Client: The target is a DUF2288 domain-containing protein from Gammaproteobacteria.

Target sequence: MQDEHPDVRQPDLLRSKLALETALIGWRELEIHHARGCVVQVSTALDLAEVGLQLTQDNRTQFQQWLDSGAVGTVADEDAQAWHQKNTELWALVVAPWVLVQQVQKQNSPTNTRLQ

Starting antibody Fv: VH: QVQLVQSGAEVKKPGASVKVSCKASGYNFLDTIIHWVRQAPGQGLEWMGKITNLMHKPSYHQNFKDRVTMTRDTSISTAYMELSRLRSDDTAVYYCAREIYTRDIGYEIAIWGQGTTVTVSS VL: DIVMSQSPSSLSASVGDRVTITCKSSQSLYTSLYNRNYLAWYQQKPGKSPKLLIYWADNRLSGVPDRFSGSGSGTDFTLTISSLQPEDFATYYCQQSYSEMTFGQGTKLEIK

The predicted pose of the binder on its target:
Amino acid sequence: MQDEHPDVRQPDLLRSKLALETALIGWRELEIHHARGCVVQVSTALDLAEVGLQLTQDNRTQFQQWLDSGAVGTVADEDAQAWHQKNTELWALVVAPWVLVQQVQKQNSPTNTRLQ
Amino acid sequence: QVQLVQSGAEVKKPGASVKVSCKASGYNFLDTIIHWVRQAPGQGLEWMGKITNLMHKPSYHQNFKDRVTMTRDTSISTAYMELSRLRSDDTAVYYCAREIYTRDIGYEIAIWGQGTTVTVSS
Amino acid sequence: DIVMSQSPSSLSASVGDRVTITCKSSQSLYTSLYNRNYLAWYQQKPGKSPKLLIYWADNRLSGVPDRFSGSGSGTDFTLTISSLQPEDFATYYCQQSYSEMTFGQGTKLEIK
Repeated sequence: MQDEHPDVRQPDLLRSKLALETALIGWRELEIHHARGCVVQVSTALDLAEVGLQLTQDNRTQFQQWLDSGAVGTVADEDAQAWHQKNTELWALVVAPWVLVQQVQKQNSPTNTRLQ
Repeated sequence: QVQLVQSGAEVKKPGASVKVSCKASGYNFLDTIIHWVRQAPGQGLEWMGKITNLMHKPSYHQNFKDRVTMTRDTSISTAYMELSRLRSDDTAVYYCAREIYTRDIGYEIAIWGQGTTVTVSS
Repeated sequence: DIVMSQSPSSLSASVGDRVTITCKSSQSLYTSLYNRNYLAWYQQKPGKSPKLLIYWADNRLSGVPDRFSGSGSGTDFTLTISSLQPEDFATYYCQQSYSEMTFGQGTKLEIK
């Protein structure tokens, strides 16, 4: 009863739960998971909670499309090194065994002209 | 219910290659990390490497990285391990195994295939 | 590689005995993101695949008898069998999954 997932037949509820579980985490705390091959970098063009939802639902077709386009993928060694140096904060969402990470988008003005 | 079923026993000569398959059923494919572990007769368990199904990204133990290739085919839920340039000391049982997720975060190898005996002899 | 040193390499004990097997890693297996130690214990009987008993150092897998328990943290870990049964004859392995997994060399348990 107290175990697994919220009701998966209600995707909006699960998506909201995943959004609430998303946190800012410094890269150095994530490095062991990167070494284990469990970190997935997610493009800022995507909604991190939506990617988490599709992963929970084992949506192989959607993930293959994202992998093919480069919207999700591994963290390149160059990025990992740069993030280590500054302990860069990333949005992180755990969907076991994966840790989904997304760069924080920079805002340049009060009127944000970019989404995700 | 969750099962890993491996291909059958192989007899090989030194210098040949062997490719072992590991078919998964009864679980989500994308959340799976498949490990390969071997055990020579009378010996302990030796981790060879792993592949993540989501990323198709293998990670090999340094003792095997120049001779092993791990792949997977998502359309048939099957992982493969190929070991080349076989030697007599590669005679072993080769296991595939899956990490599992429980309610807590963190993973261990919990589901093992039945093993594939590979015999390398002159 | 993280080296896993397991002791003893073998032991004999009687049904009903308490048995302790230790495992030491060359570096800490603790991760702060999950607040867990990446250490597992396996049982293997002759001719069979290994069977997971304990994960995250001290969590018993569902279906494993409660006479099996794990303890320890960081670099020092222990598997305890509180009252040996005849079916506990096997070889036991510790294994780290922190980085590039490695197994201990095994402890063969023989029951008198």

Consultant: All structures and binding changes here are computed predictions, not experimental observations.

Client: The first trial is L:Y34F, where H: and L: mark the sequentially numbered heavy and light chains, and target residues go unprefixed. Could it weaken the interaction?

Consultant: Unlikely; predicted binding stays similar. In CDR-L1, the tyrosine rests against H33. Phenylalanine keeps that contact and adds V94 and V99, without clear benefit. The hydroxyl seems dispensable, and the starting design remains the incumbent.

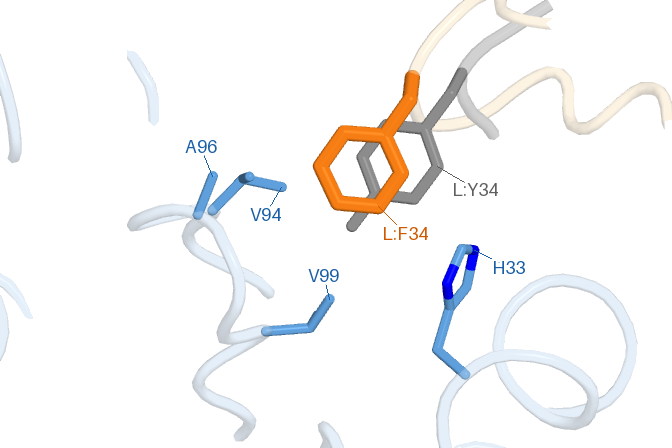
L:Y34F beside target H33, V94 and V99, with the old side chain gray, the new one orange and target residues blue. In every panel, a dashed line is a polar contact in that particular model; a bond that most other predictions lack is treated as absent in the text.

Client: Tighter or looser binding after H:T52N?

Consultant: Neither, really, in the prediction. Both side chains lie against W98 from CDR-H2. Asparagine adds a hydrogen bond to the G37 backbone, while H:M55 loses touch with W98. Gain and loss may cancel, and the incumbent stands.

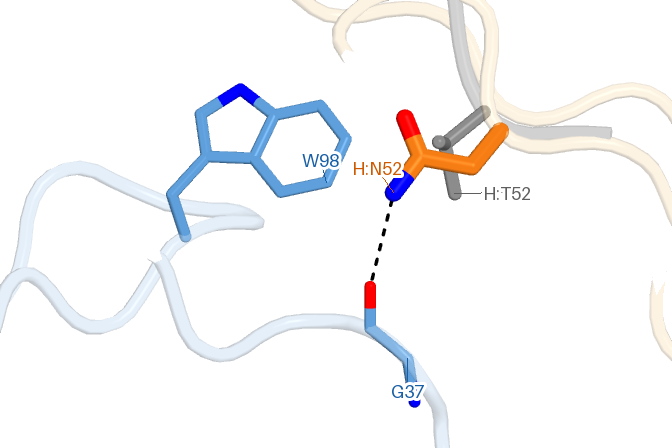
H:T52N with target G37 and W98.

Client: Does H:I33L leave binding unchanged?

Consultant: Yes, it is expected to stay about the same. This CDR-H1 isoleucine touches P97. Leucine, which branches farther from the backbone, reaches W98 too, but that brings no evident advantage, so isoleucine stays.

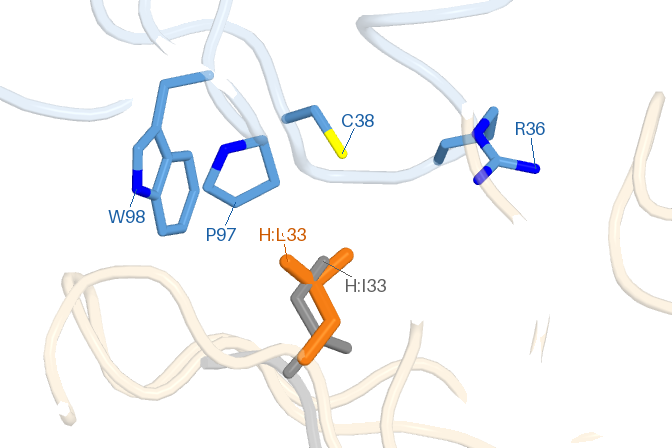
H:I33L near target P97 and W98.

Client: Could H:M55L weaken the interaction with the target?

Consultant: Unlikely; it is predicted to strengthen it. At this CDR-H2 position, methionine and leucine both meet V40, G73, T74 and W98, so the contacts alone do not explain the gain. Perhaps the less flexible leucine gives up less freedom on settling into this largely hydrophobic patch. H:M55L joins the incumbent.

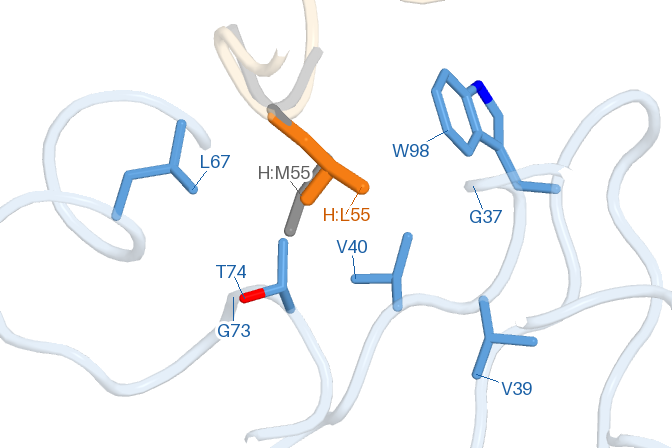
H:M55L among target V40, G73, T74 and W98.

Client: Tighter or looser after H:T52V?

Consultant: Far looser, by prediction. Threonine sits against W98, whereas the valine variant cannot be placed reliably on the target, leaving its contacts unknown. Valine has nearly the same shape, with a methyl in place of the hydroxyl. Since asparagine is tolerated in the earlier trial, I infer that this position prefers a polar group. Threonine stays.

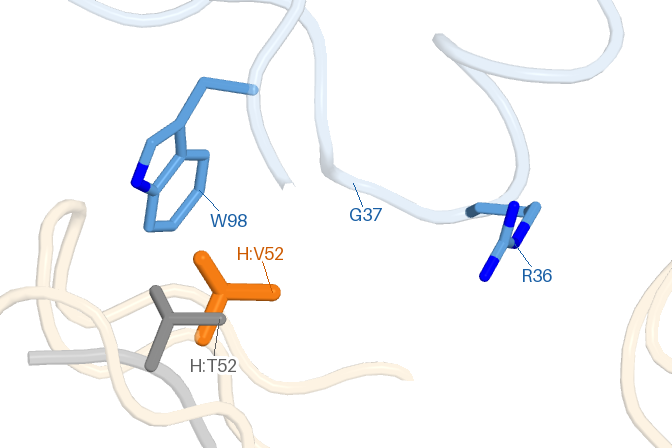
H:T52V with target R36, G37 and W98.

Client: Does H:I33L leave binding unchanged now that H:M55L is in place?

Consultant: No, modelled binding goes down. Leucine now touches only P97, as isoleucine does, without reaching W98. The contacts offer no clear cause for the drop, but a replacement that is neutral in one background can evidently be costly in another. The incumbent keeps isoleucine.

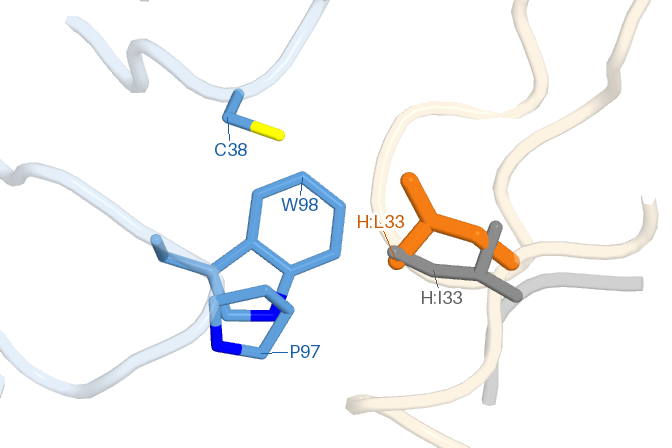
H:I33L beside target C38, P97 and W98.

Client: Could H:D31N weaken the interaction?

Consultant: Unlikely; computed binding stays similar. The CDR-H1 aspartate leans on P97. Asparagine does likewise and adds a hydrogen bond to W98. Removing the negative charge at nearly constant size seems insufficient, even with that bond, and the replacement is not kept.

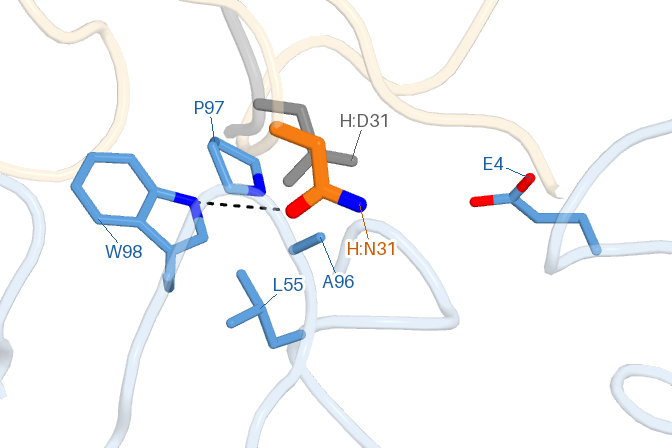
H:D31N near target P97 and W98.

Client: Tighter or looser with H:D31R?

Consultant: Tighter, the prediction says. Arginine keeps the P97 contact, extends to target L55 and V95, and hydrogen-bonds to the A96 backbone. Elsewhere, H:Y107 gains a hydrogen bond to R36. Arginine plausibly fits because its long stem can lie along hydrophobic residues while its tip donates to a backbone carbonyl. The incumbent now carries H:D31R/H:M55L.

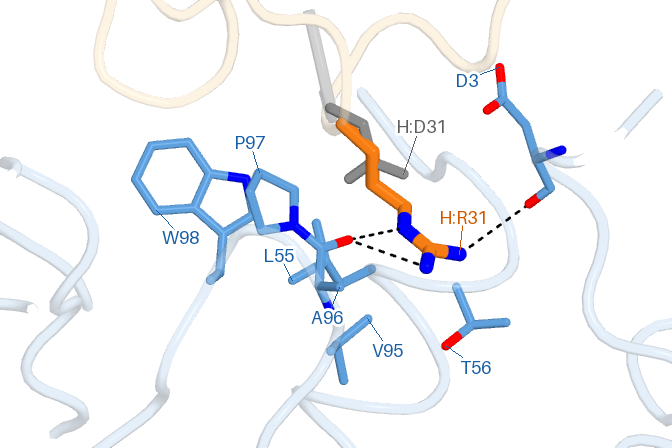
H:D31R with target L55, V95, A96 and P97.

Client: Does H:R31Y leave binding unchanged?

Consultant: No, predicted binding falls sharply. Tyrosine retains target L55 and V95 and adds T56, but gives up P97 and the bond to A96. A backbone hydrogen bond appears between framework H:T74 and R60, without rescuing the result. A rigid ring probably cannot place a donor where arginine does, so arginine stays.

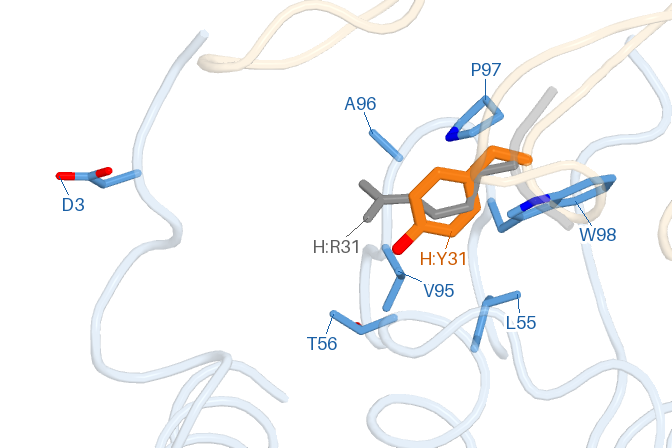
H:R31Y beside target L55, T56, V95 and A96.

Client: Could H:R31W weaken the interaction?

Consultant: Yes, a large loss is predicted. Tryptophan touches target E4, H5, L55 and V95 and has a backbone hydrogen bond with W98, and H:T74 again bonds to R60. However, the A96 bond disappears, as do the H:Y107 bond to R36 and the contacts of H:Y101 with P97 and L:L33 with V99. Both aromatic replacements forfeit the A96 bond, and this bulkier one may also unsettle other loops. The incumbent holds.

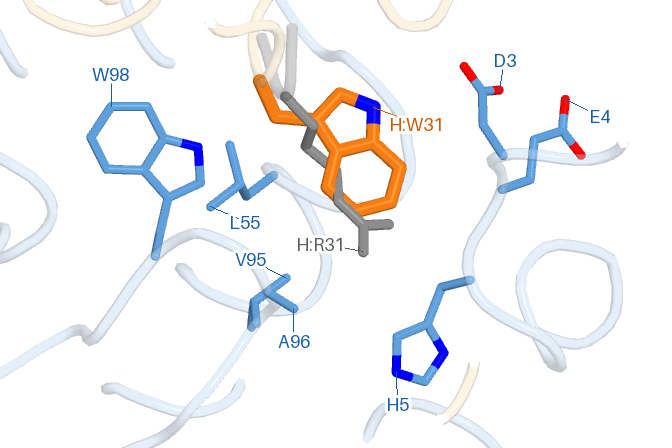
H:R31W among target E4, H5, L55, V95 and W98.

Client: Tighter or looser binding after H:I105A?

Consultant: Neither, as modelled. This CDR-H3 isoleucine only grazes V94 and A96, and alanine makes no lasting contact with the target. The larger side chain apparently contributes little, but trimming it gains nothing, so it stays.

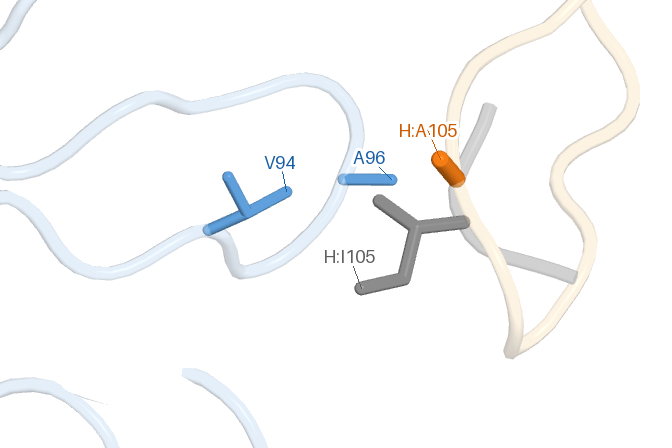
H:I105A near target V94 and A96.

Client: Does H:Y27K leave binding unchanged?

Consultant: Yes, essentially unchanged in the prediction. The CDR-H1 tyrosine just brushes D3, and lysine finds no stable partner. The contacts of H:N28 with D58 and H:Y107 with R36 also thin out, at no evident cost. A positive charge near an acidic residue does not guarantee a salt bridge, and the incumbent stands.

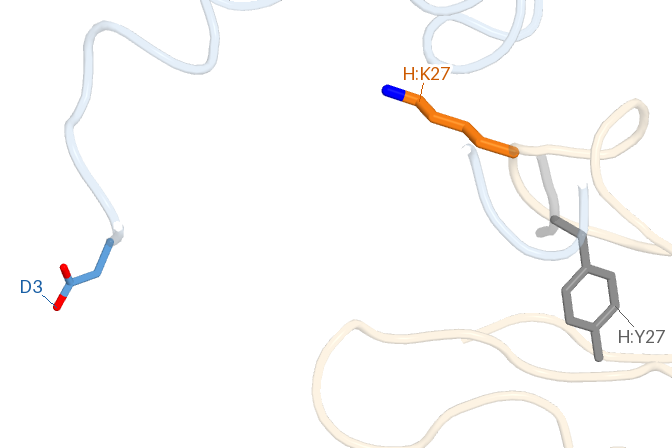
H:Y27K with target D3.

Client: Could L:Y98F weaken the interaction?

Consultant: Unlikely; binding is expected to remain similar. Either ring rests on I32 from CDR-L3, suggesting that this contact needs no hydroxyl. H:Y107 loses both its packing and its hydrogen bond with R36, so that pairing seems of minor importance. The replacement is not carried forward.

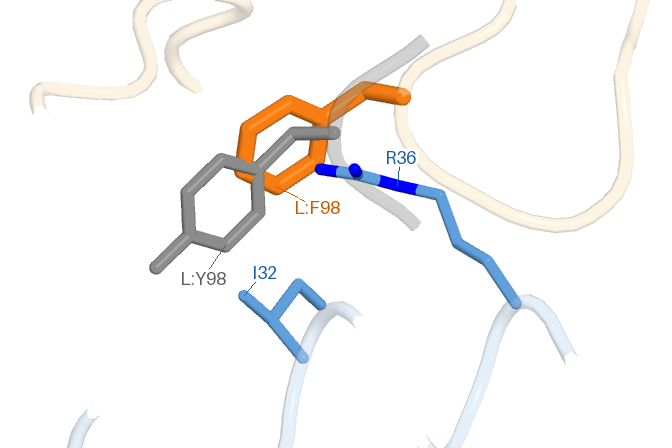
L:Y98F beside target I32 and R36.

Client: Tighter or looser after H:L54F?

Consultant: Neither, really, as computed. Leucine in CDR-H2 nestles against F63 and W98. Phenylalanine adds V40 and L67, and H:L30 picks up N59. The patch seems to have room for a larger hydrophobic group without rewarding it, so leucine stays.

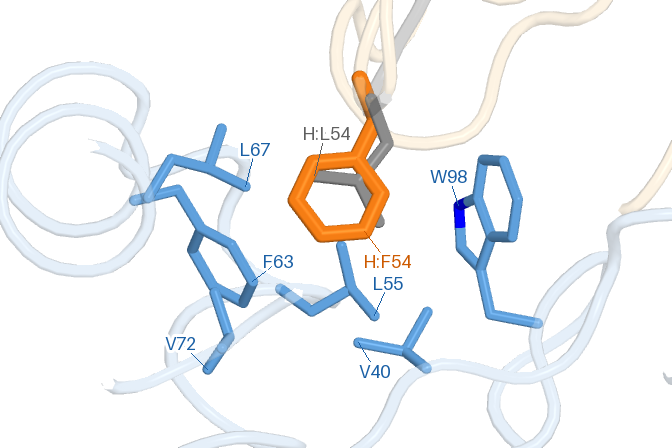
H:L54F among target V40, F63, L67 and W98.

Client: Does L:Y38F leave binding unchanged?

Consultant: No, predicted binding goes up greatly. The CDR-L1 tyrosine touches H33 and R36 and hydrogen-bonds to R36. Phenylalanine keeps only the packing against R36, while H:N28 gains a hydrogen bond to the backbone of target L55. The hydroxyl may cost more to strip of water than its bond repays, or its removal may let the antibody settle differently; the contacts do not decide this. L:Y38F enters the incumbent.

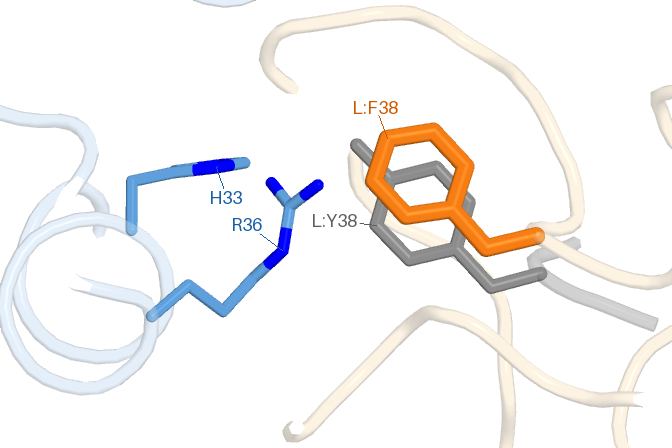
L:Y38F with target H33 and R36.

Client: Could H:L30K weaken the interaction?

Consultant: Yes, severely, according to the prediction. This CDR-H1 leucine fits among target L55, D58, N59, R60 and F63. Lysine preserves the backbone hydrogen bonds with D58 and W98 but packs only against D58. H:N28 also loses its bonds to the target backbone at L55 and T56, and H:R31 leaves target L55, although H:L54 now reaches it. A charged tip probably suits this partly hydrophobic niche poorly and disturbs the neighbouring residues. Leucine stays.

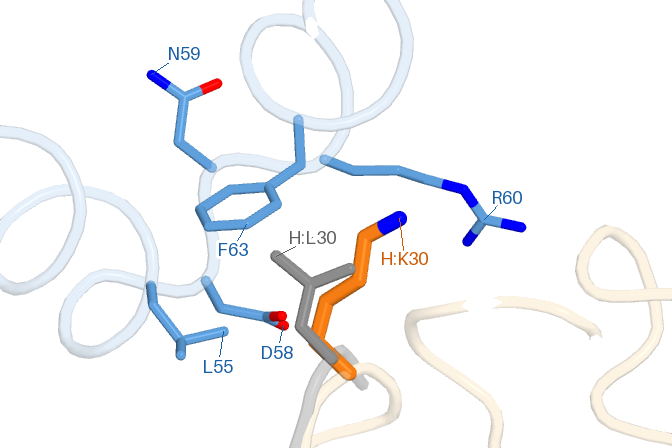
H:L30K among target L55, D58, N59, R60 and F63.

Client: Tighter or looser binding after L:S32D?

Consultant: Looser, by prediction. The CDR-L1 serine hydrogen-bonds to E29. Aspartate loses that bond and puts a negative charge beside the glutamate, so repulsion is a likely cause. The incumbent keeps serine.

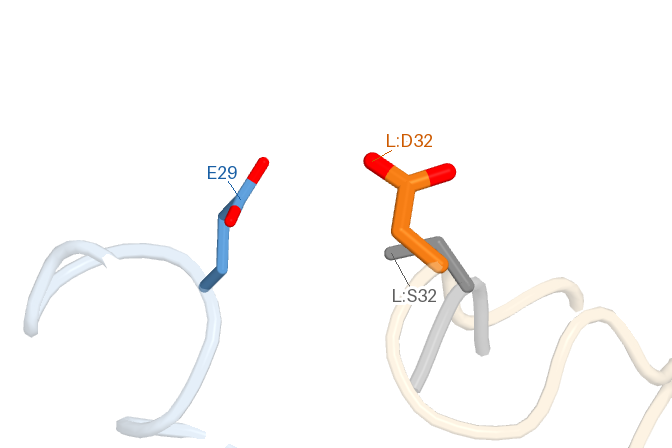
L:S32D beside target E29.

Client: Which variant ranks best overall?

Consultant: The one carrying H:D31R/H:M55L/L:Y38F. It is predicted to bind far better than the start, with a confidently modelled interface.

Its sequence: VH: QVQLVQSGAEVKKPGASVKVSCKASGYNFLRTIIHWVRQAPGQGLEWMGKITNLLHKPSYHQNFKDRVTMTRDTSISTAYMELSRLRSDDTAVYYCAREIYTRDIGYEIAIWGQGTTVTVSS VL: DIVMSQSPSSLSASVGDRVTITCKSSQSLYTSLYNRNFLAWYQQKPGKSPKLLIYWADNRLSGVPDRFSGSGSGTDFTLTISSLQPEDFATYYCQQSYSEMTFGQGTKLEIK

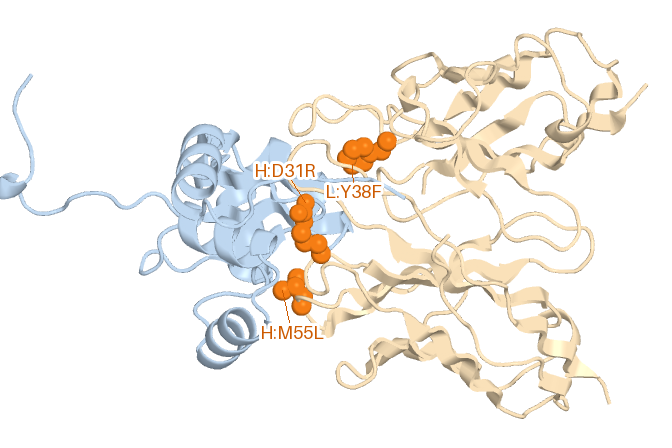
The whole final complex, with the target pale blue, the binder pale orange and the side chains of H:D31R/H:M55L/L:Y38F as orange spheres.

Client: What does this target want from a binder?

Consultant: The predictions favor hydrophobic side chains against the surface around target V40, L55, F63 and W98. Leucines at H:30, H:54 and H:55 supply them, with phenylalanine tolerated at H:54. Beside them, the preference is for isoleucine at H:33 against P97, a small polar residue at H:52, and arginine at H:31 to run past V95 and bond to the A96 backbone. Hydrogen bonds involving backbone atoms tie H:F29 and H:L30 to D58, and H:K50 and L:S97 to R36, though no trial isolates their worth.

On the light chain, the predictions favor phenylalanine over tyrosine at L:38 against R36, and a neutral hydrogen-bond donor at L:32 facing E29. Either ring serves at L:34 and L:98, while the peripheral H:27 and H:105 seem to matter little.

They disfavor lysine at H:30, large aromatics at H:31, valine at H:52, leucine at H:33 once H:55 is leucine, and a negative charge next to E29. Extra contacts alone often bring no predicted gain, so the better guide is whether a side chain's shape and polarity match the patch it faces.